Engineer: The site on this WGR domain-containing protein from Methylothermaceae mixes arginines and lysines with aromatic and aliphatic side chains, across helices and strands. How does a nanobody accommodate both the charge and the nonpolar surface?

The target sequence is: MDTDAWVKLRWEKESRYYEAHLHQDLWGEWIVTRVWGRRGGRLGRVLHVPCPSRADGMKLLRQIDRTRQRHGYRCVRIDGPYSVNSG

The starting nanobody is: EVQLQESGGGLVQAGGSLRLSCAASGRTFSILTMGWFRQAPGKEREFVAEIDGEEDDTYYADSVKGRFTISRDNAKNTVYLQMNSLKPEDTAVYYCAAEILSVDQPEYWGQGTQVTVSS

This is the structural model for those sequences.
Amino acid sequence: MDTDAWVKLRWEKESRYYEAHLHQDLWGEWIVTRVWGRRGGRLGRVLHVPCPSRADGMKLLRQIDRTRQRHGYRCVRIDGPYSVNSG
Amino acid sequence: EVQLQESGGGLVQAGGSLRLSCAASGRTFSILTMGWFRQAPGKEREFVAEIDGEEDDTYYADSVKGRFTISRDNAKNTVYLQMNSLKPEDTAVYYCAAEILSVDQPEYWGQGTQVTVSS
Repeated sequence: MDTDAWVKLRWEKESRYYEAHLHQDLWGEWIVTRVWGRRGGRLGRVLHVPCPSRADGMKLLRQIDRTRQRHGYRCVRIDGPYSVNSG
Repeated sequence: EVQLQESGGGLVQAGGSLRLSCAASGRTFSILTMGWFRQAPGKEREFVAEIDGEEDDTYYADSVKGRFTISRDNAKNTVYLQMNSLKPEDTAVYYCAAEILSVDQPEYWGQGTQVTVSS
């Protein structure tokens, strides 16, 4: 049971990238950190979304995954326990 | 929570143009997509256009490509649908829709604005 494992996903489309990282801060709070931009461009965008639990963070990660796929991104890296092929 | 308010609908002659606006308020920094759907009388609601909330890429239904343009302002809380070369078959209620990053309620819809294209 991987109830405390961190998960990081990366999607790419042409020169664009999008990453999402489900992890914890120094106080143990769960956060989804999102990073996106263009390879070879200037600094990308970073946003942190606090989550009440790992389970809620995982729901957000799956939502991001579905939206990235709908917009033509391909998942190129998965670090940690993540169930693909939910739909 | 997010609220969406459309404006810009109306009556226009075929070949004319209209610009729809949709302003989002509330927890808008979590918006993943914003866009437009439409529903003509007796038909199913259909996708028109959407813009990625984070990458600004745009996506269009085949029936409107080249005629409609979706865009977002610098604040990214308002989207526009510029509709050119309008045809009678574009007549519908146009709904703004947003997908937000949320466990509980990921989809939000506006109340709709009527667009009528007369020949």

Analyst: Every structure and binding effect here is inferred by computation, not observed. Numbering is sequential along each chain, with no antibody scheme. Mutations are always in the binder, and each step is compared with the baseline, the best design so far.

Engineer: What is the impact of T33->D, D52->E and E99->T?

Analyst: Predicted binding strength drops sharply. In the baseline, T33 rests against target H71, D52 hydrogen-bonds to H71 and pairs with target R68, and E99 engages target T67 and R70. The mutant has no reliable pose, so the cause is unresolved.

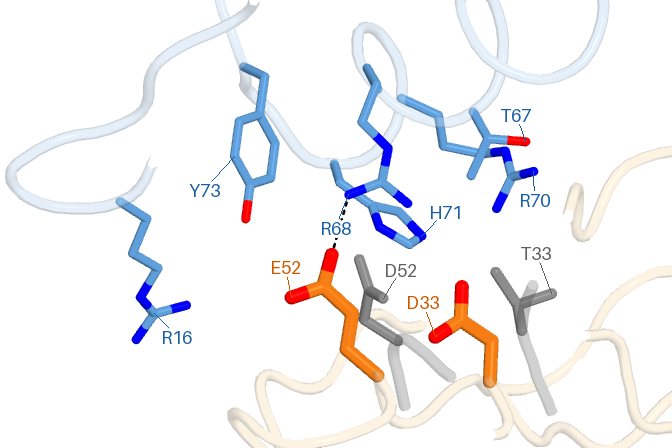
D52->E and T33->D near target R68, R70 and H71, with old side chains gray, new ones orange and target residues blue. Only one of the repeated predictions is pictured each time, with dashes for its possible hydrogen bonds; a bond that most other predictions lack is treated as absent in the text.

Engineer: Do E55->N, Y59->T and L101->Y weaken the interaction?

Analyst: Yes, severely in the prediction. E55 lies against target W36, Y59 hydrogen-bonds to target K13 and the H71 backbone, and L101 nestles among target R34, L60, Q63 and I64. Tyrosine might crowd that spot, but no dependable complex emerges to show it.

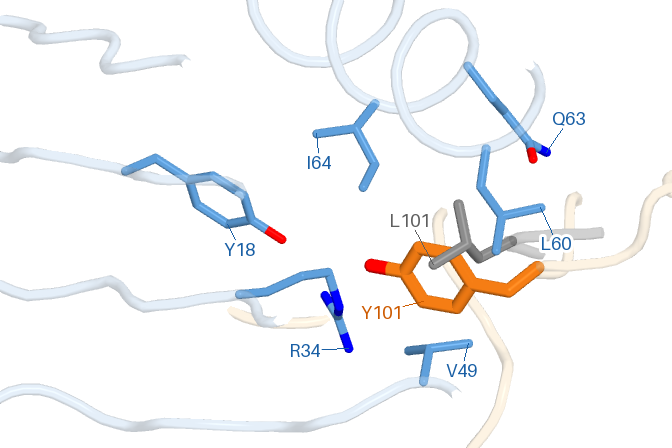
L101->Y with target R34, L60, Q63 and I64.

Engineer: Is T33->S an upgrade?

Analyst: Yes, a predicted upgrade, and it becomes the baseline. Threonine presses against target H71, whereas serine only grazes R70 and H71. Dropping the methyl group may ease crowding there.

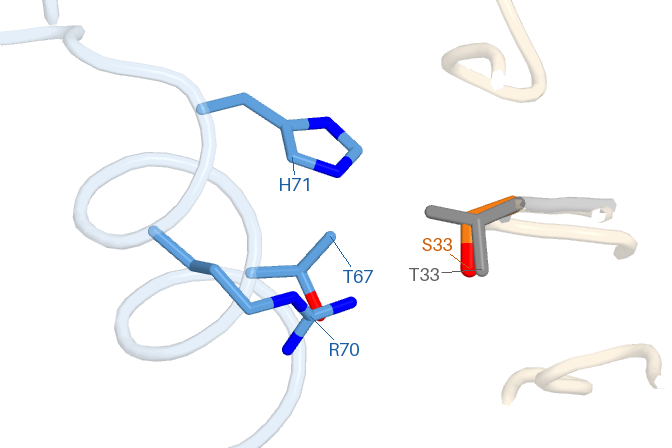
T33->S beside target T67, R70 and H71.

Engineer: What happens with E54->D and V103->I?

Analyst: Predicted binding is roughly unchanged, so the baseline stays. The shorter D54 still engages target Y18, W36 and R34, but loses the R68 salt bridge and the backbone hydrogen bond to W36. I103 keeps target D56 and L60 while trading K59 for P52.

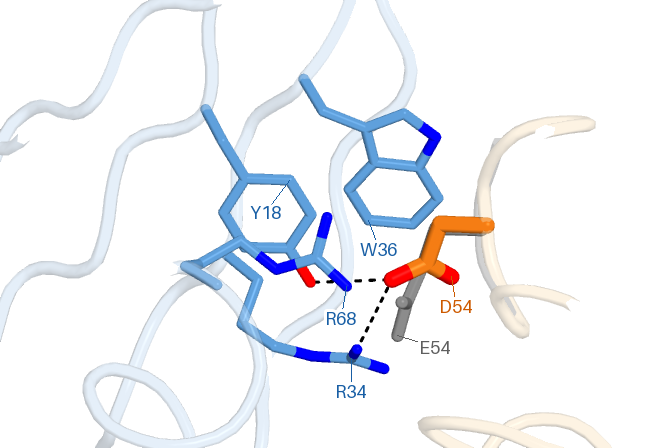
E54->D with target Y18, R34, W36 and R68.

Engineer: F29->P, L32->F and Y59->I: gain, loss or wash?

Analyst: A predicted loss. Position 29 has no lasting contact either way, and F32 trades target Q63 for I64. I59 touches target R70 and H71 but lacks tyrosine's hydrogen bonds, and binder E50 and D52 lose theirs to H71. New bonds elsewhere apparently don't compensate.

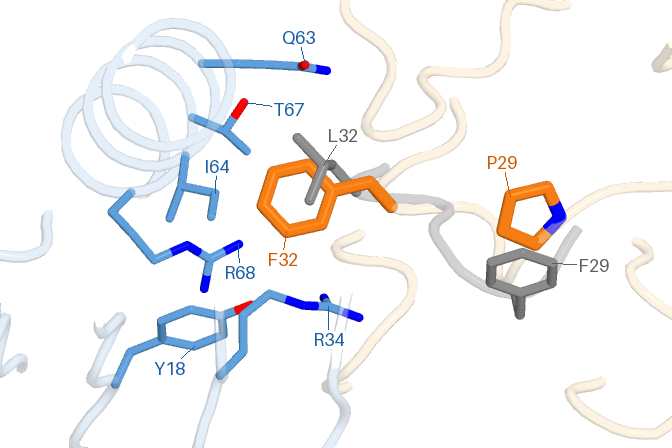
L32->F and F29->P, with target Q63, I64 and T67.

Engineer: How do E99->S and S102->Q affect binding strength?

Analyst: It is predicted to fall steeply. Serine cannot reproduce E99's salt bridge to target R70, and glutamine adds bulk where S102 makes a backbone hydrogen bond with target Q63. Either could matter, but the mutant has no credible pose.

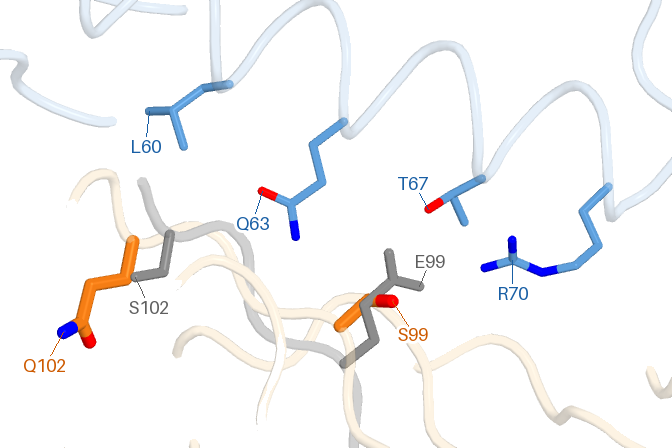
S102->Q and E99->S near target Q63, T67 and R70.

Engineer: Do E54->I and S102->L loosen the interaction?

Analyst: Yes, greatly in the model, which finds no convincing pose. Isoleucine removes the carboxylate that pairs with target R34 and R68, while leucine enlarges the serine beside target Q63. Their effects can't be separated.

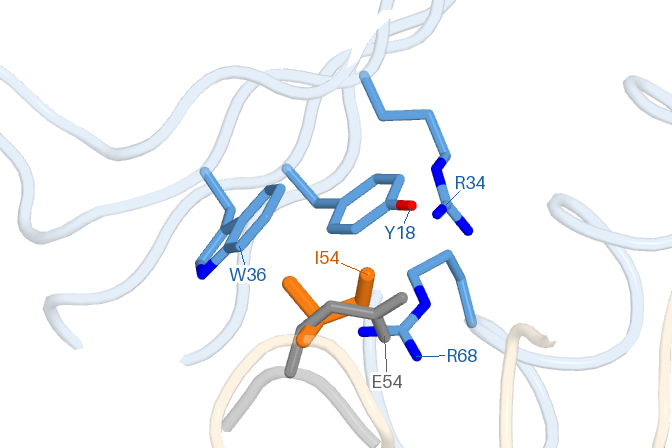
E54->I with target Y18, R34, W36 and R68.

Engineer: Are E54->D, E55->D and V103->P an upgrade?

Analyst: Yes, a computed upgrade, and all are carried forward. D54 retains target Y18, R34 and W36. Where E55 only brushes the target, D55 forms salt bridges with R16 and R68 and a hydrogen bond to Y73. P103 leaves valine's patch of target D56, K59 and L60. The pose moves, and binder E99 releases target T67 and R70. The new charge pairs may help, but no mutation is isolated.

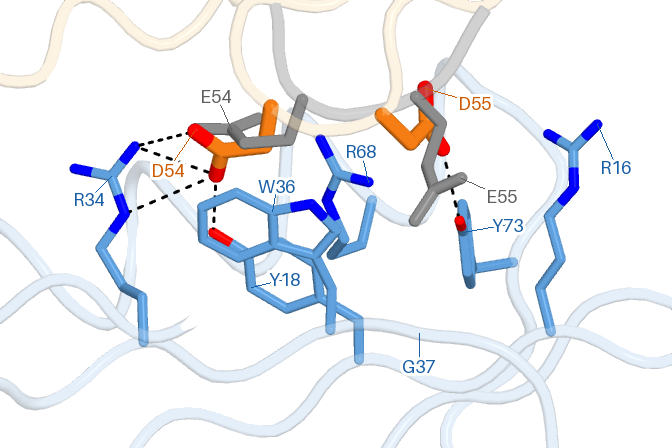
E54->D and E55->D among target R16, Y18, R34, W36, R68 and Y73.

Engineer: What if we go with Y59->M and S102->I?

Analyst: Predicted binding gets much weaker. M59 lies against target R70 and H71 without tyrosine's hydrogen bonds to K13 and the H71 backbone, and binder D52 loses H71. I102, like the serine, only skims the target. The resemblance to the I59 design suggests that nonpolar contact alone is insufficient here.

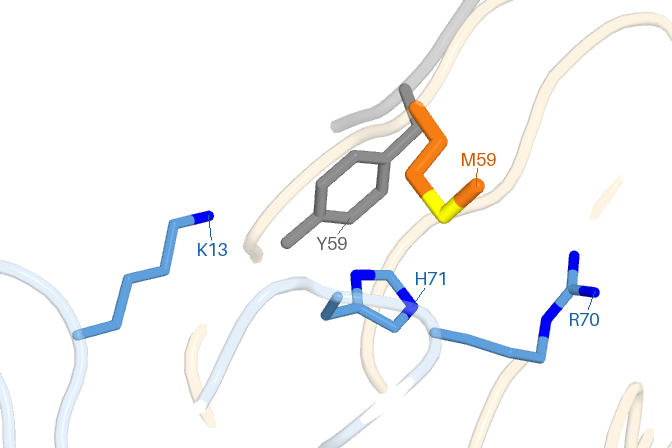
Y59->M beside target K13, R70 and H71.

Engineer: G53->F and Q105->R: gain, loss or wash?

Analyst: A predicted gain, giving a new baseline. Neither position holds a steady target contact before or after. The pose shifts, restoring binder E99's bonds to target T67 and R70 and binder I100's backbone bond to Q63, while the previous pose's new contacts at binder S30, L32 and I100 disappear. The effect may be indirect, through loop shape.

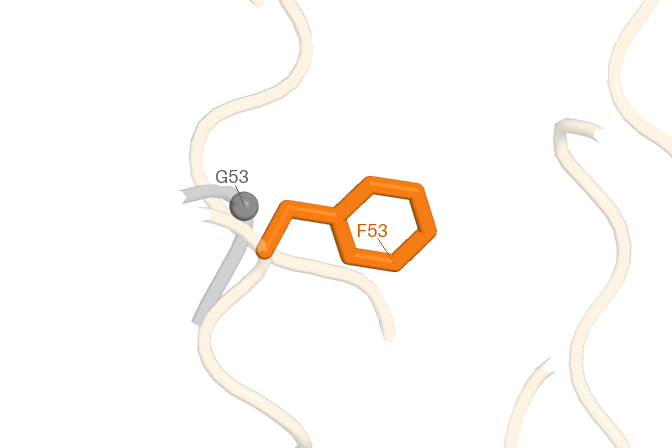
G53->F, with no target residue close enough to draw.

Engineer: What is the impact of E107->D?

Analyst: Predicted strength is essentially unaffected, and E107 stays. Neither acid keeps contact with the target in this pose.

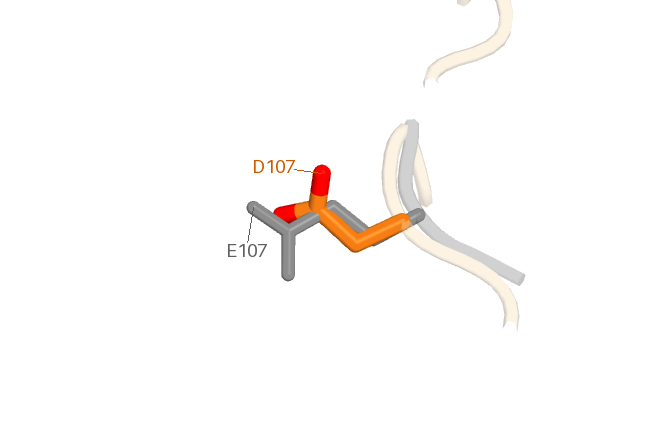
E107->D, with no target residue in drawing range.

Engineer: Does I100->K weaken the interaction?

Analyst: No, the modelled interaction hardly changes, and I100 stays. Both residues bond to target Q63 through their backbone, which probably explains why such different side chains serve.

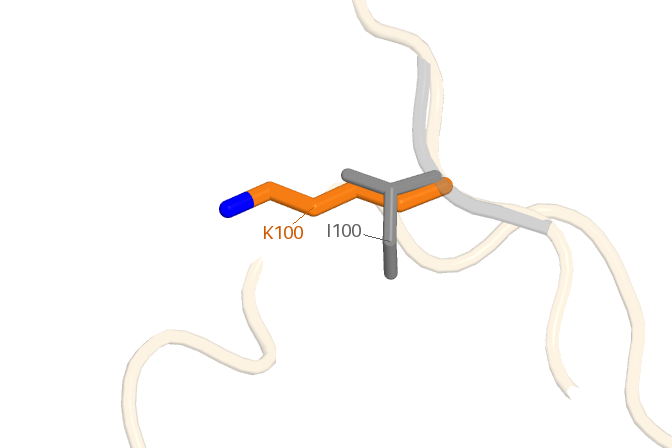
I100->K, with no target residue near enough to show.

Engineer: Are D57->N, L101->I and S102->T an upgrade?

Analyst: No, a large predicted downgrade, without a trustworthy pose. Asparagine removes the charge pairing with target K13 and R16. The other mutations put branching next to the backbone, where L101 meets target R34, V49, L60 and I64 and S102 bonds to Q63. Any could be responsible.

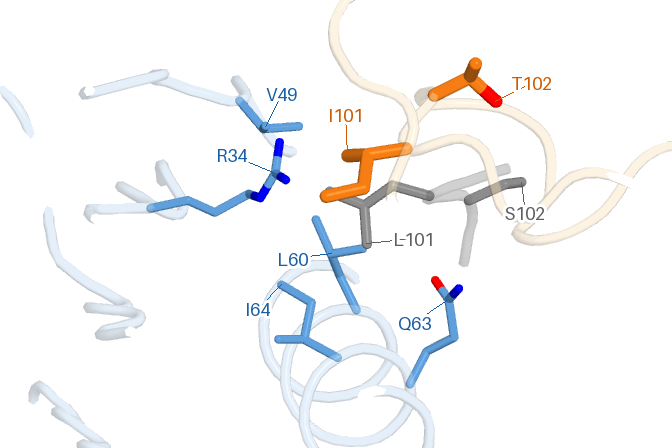
L101->I and S102->T near target R34, V49, L60, Q63 and I64.

Engineer: What happens with D52->F?

Analyst: Binding is expected to be far weaker. Phenylalanine touches target T67 and H71, but gives up aspartate's salt bridge to R68 and hydrogen bond to H71. The pose shifts, and binder E50 loses H71 too. This lone mutation suggests that the small acid anchors a polar network.

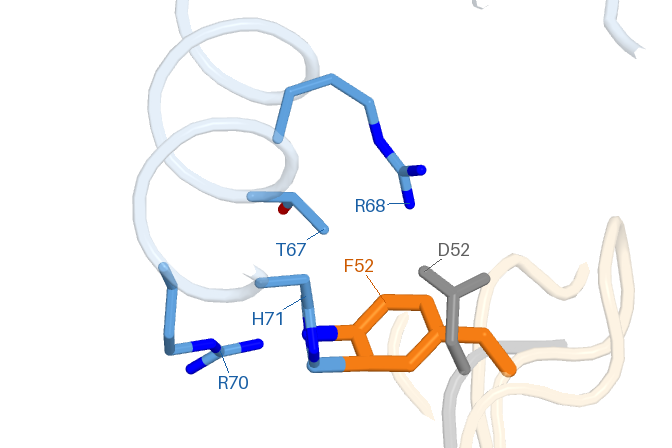
D52->F among target T67, R68, R70 and H71.

Engineer: D57->E: gain, loss or wash?

Analyst: A predicted wash, so D57 stays. Aspartate pairs with target K13 and R16, while glutamate pairs with R16 alone and lies along it. That extra contact may offset losing K13.

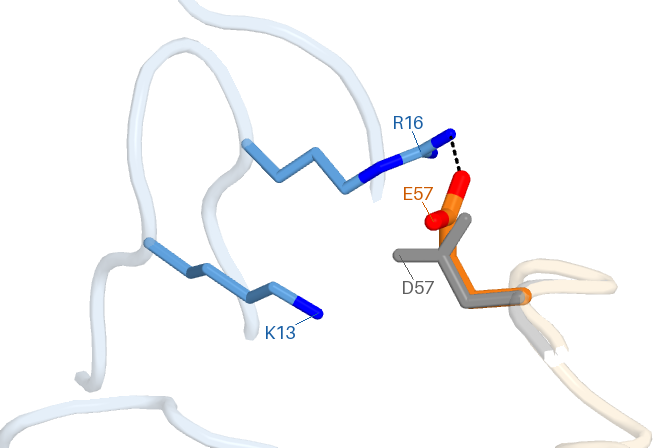
D57->E beside target K13 and R16.

Engineer: How do S33->R, E99->D and S102->P affect binding strength?

Analyst: It decreases greatly in the prediction. R33 makes more contact than serine but brings positive charge beside target R70. D99 hydrogen-bonds to target Q63 and T67 yet loses the R70 salt bridge. P102 loses the backbone bond to Q63, as does binder I100. Repulsion and lost bonds may both contribute.

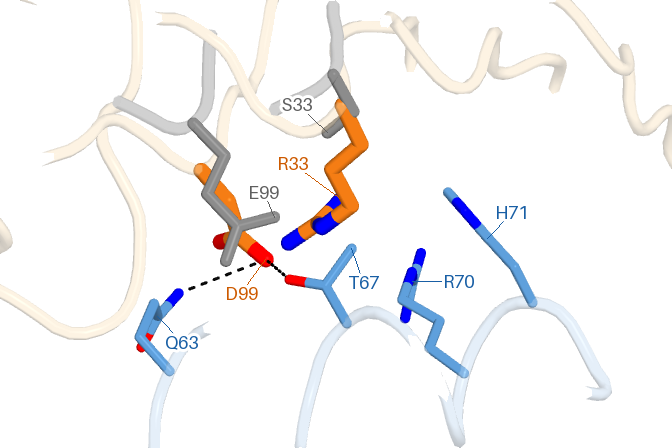
E99->D and S33->R near target Q63, T67, R70 and H71.

Engineer: Does S33->A weaken the interaction?

Analyst: No, it is predicted to be about the same, and serine stays. Both just graze target R70 and H71, suggesting that small size matters more than the hydroxyl.

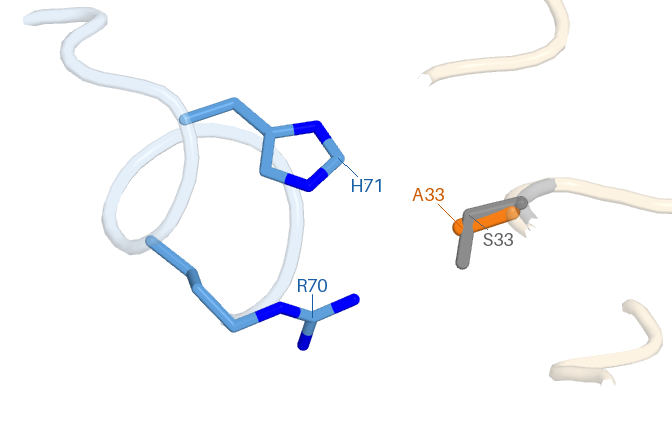
S33->A beside target R70 and H71.

Engineer: Are S30->Q and D54->K an upgrade?

Analyst: No, a major computed downgrade. Position 30 remains at the fringe of the target. K54 still lies against target Y18 and W36, but loses the hydrogen bonds and replaces the R34 salt bridge with like charges. That reversal is the likelier cause, though it isn't isolated.

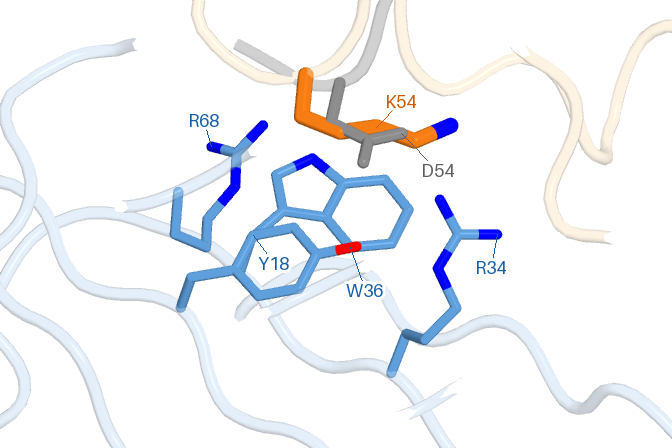
D54->K with target Y18, R34, W36 and R68.

Engineer: What happens with P103->T?

Analyst: Very little in the prediction, so proline stays. In this pose both residues sit against target D56, K59 and L60, and the ring seems dispensable.

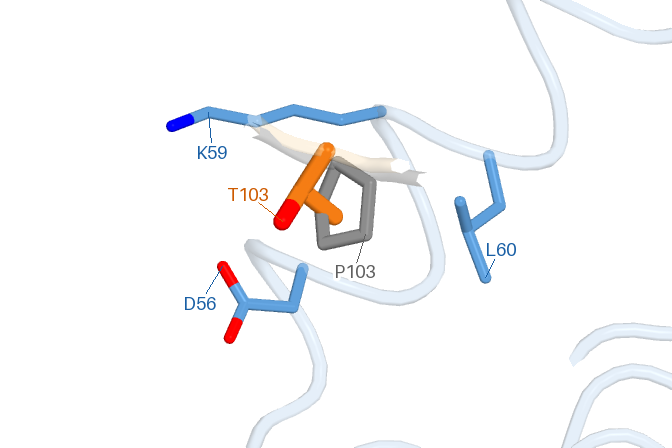
P103->T against target D56, K59 and L60.

Engineer: Which design comes out best?

Analyst: The one carrying T33->S, G53->F, E54->D, E55->D, V103->P and Q105->R. It is predicted to bind far better than the start, with a confidently modelled interface.

Its sequence is: EVQLQESGGGLVQAGGSLRLSCAASGRTFSILSMGWFRQAPGKEREFVAEIDFDDDDTYYADSVKGRFTISRDNAKNTVYLQMNSLKPEDTAVYYCAAEILSPDRPEYWGQGTQVTVSS

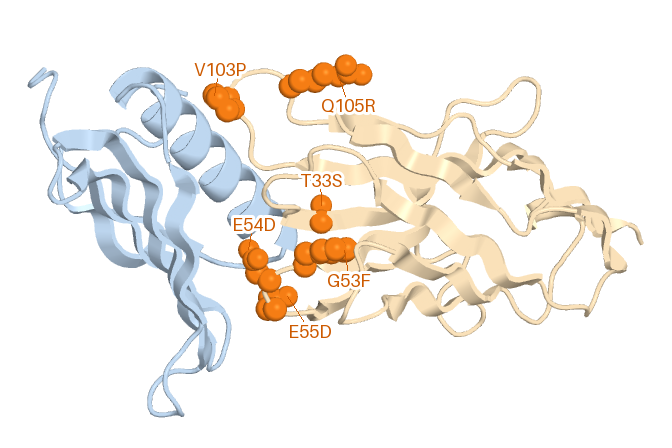
The final complex, with the target pale blue, the binder pale orange and side chains that differ from the start as orange spheres.

Engineer: So what does this target want from a binder?

Analyst: The predictions favor an acidic CDR2 facing the target's positive charges. Binder E50 pairs with R70, D52 with R68, D54 with R34, and an acid at 57 with R16, while D55 contacts R16 and Y73. Binder E50, D52 and Y59 all hydrogen-bond to target H71, and a small serine or alanine suits nearby position 33.

In CDR3, they favor E99 reaching target R70, leucine at 101 against target V49, L60 and I64, and serine at 102, with the backbones of 100 and 102 bonding to target Q63. Binder positions 100, 103 and 107 tolerate the substitutions tried with little else changed.

They disfavor a bulky nonpolar residue at binder position 52. Designs that put positive charge at 33 or 54, or replace Y59, L101 or S102, also fare worse, though that evidence comes only from combined mutations.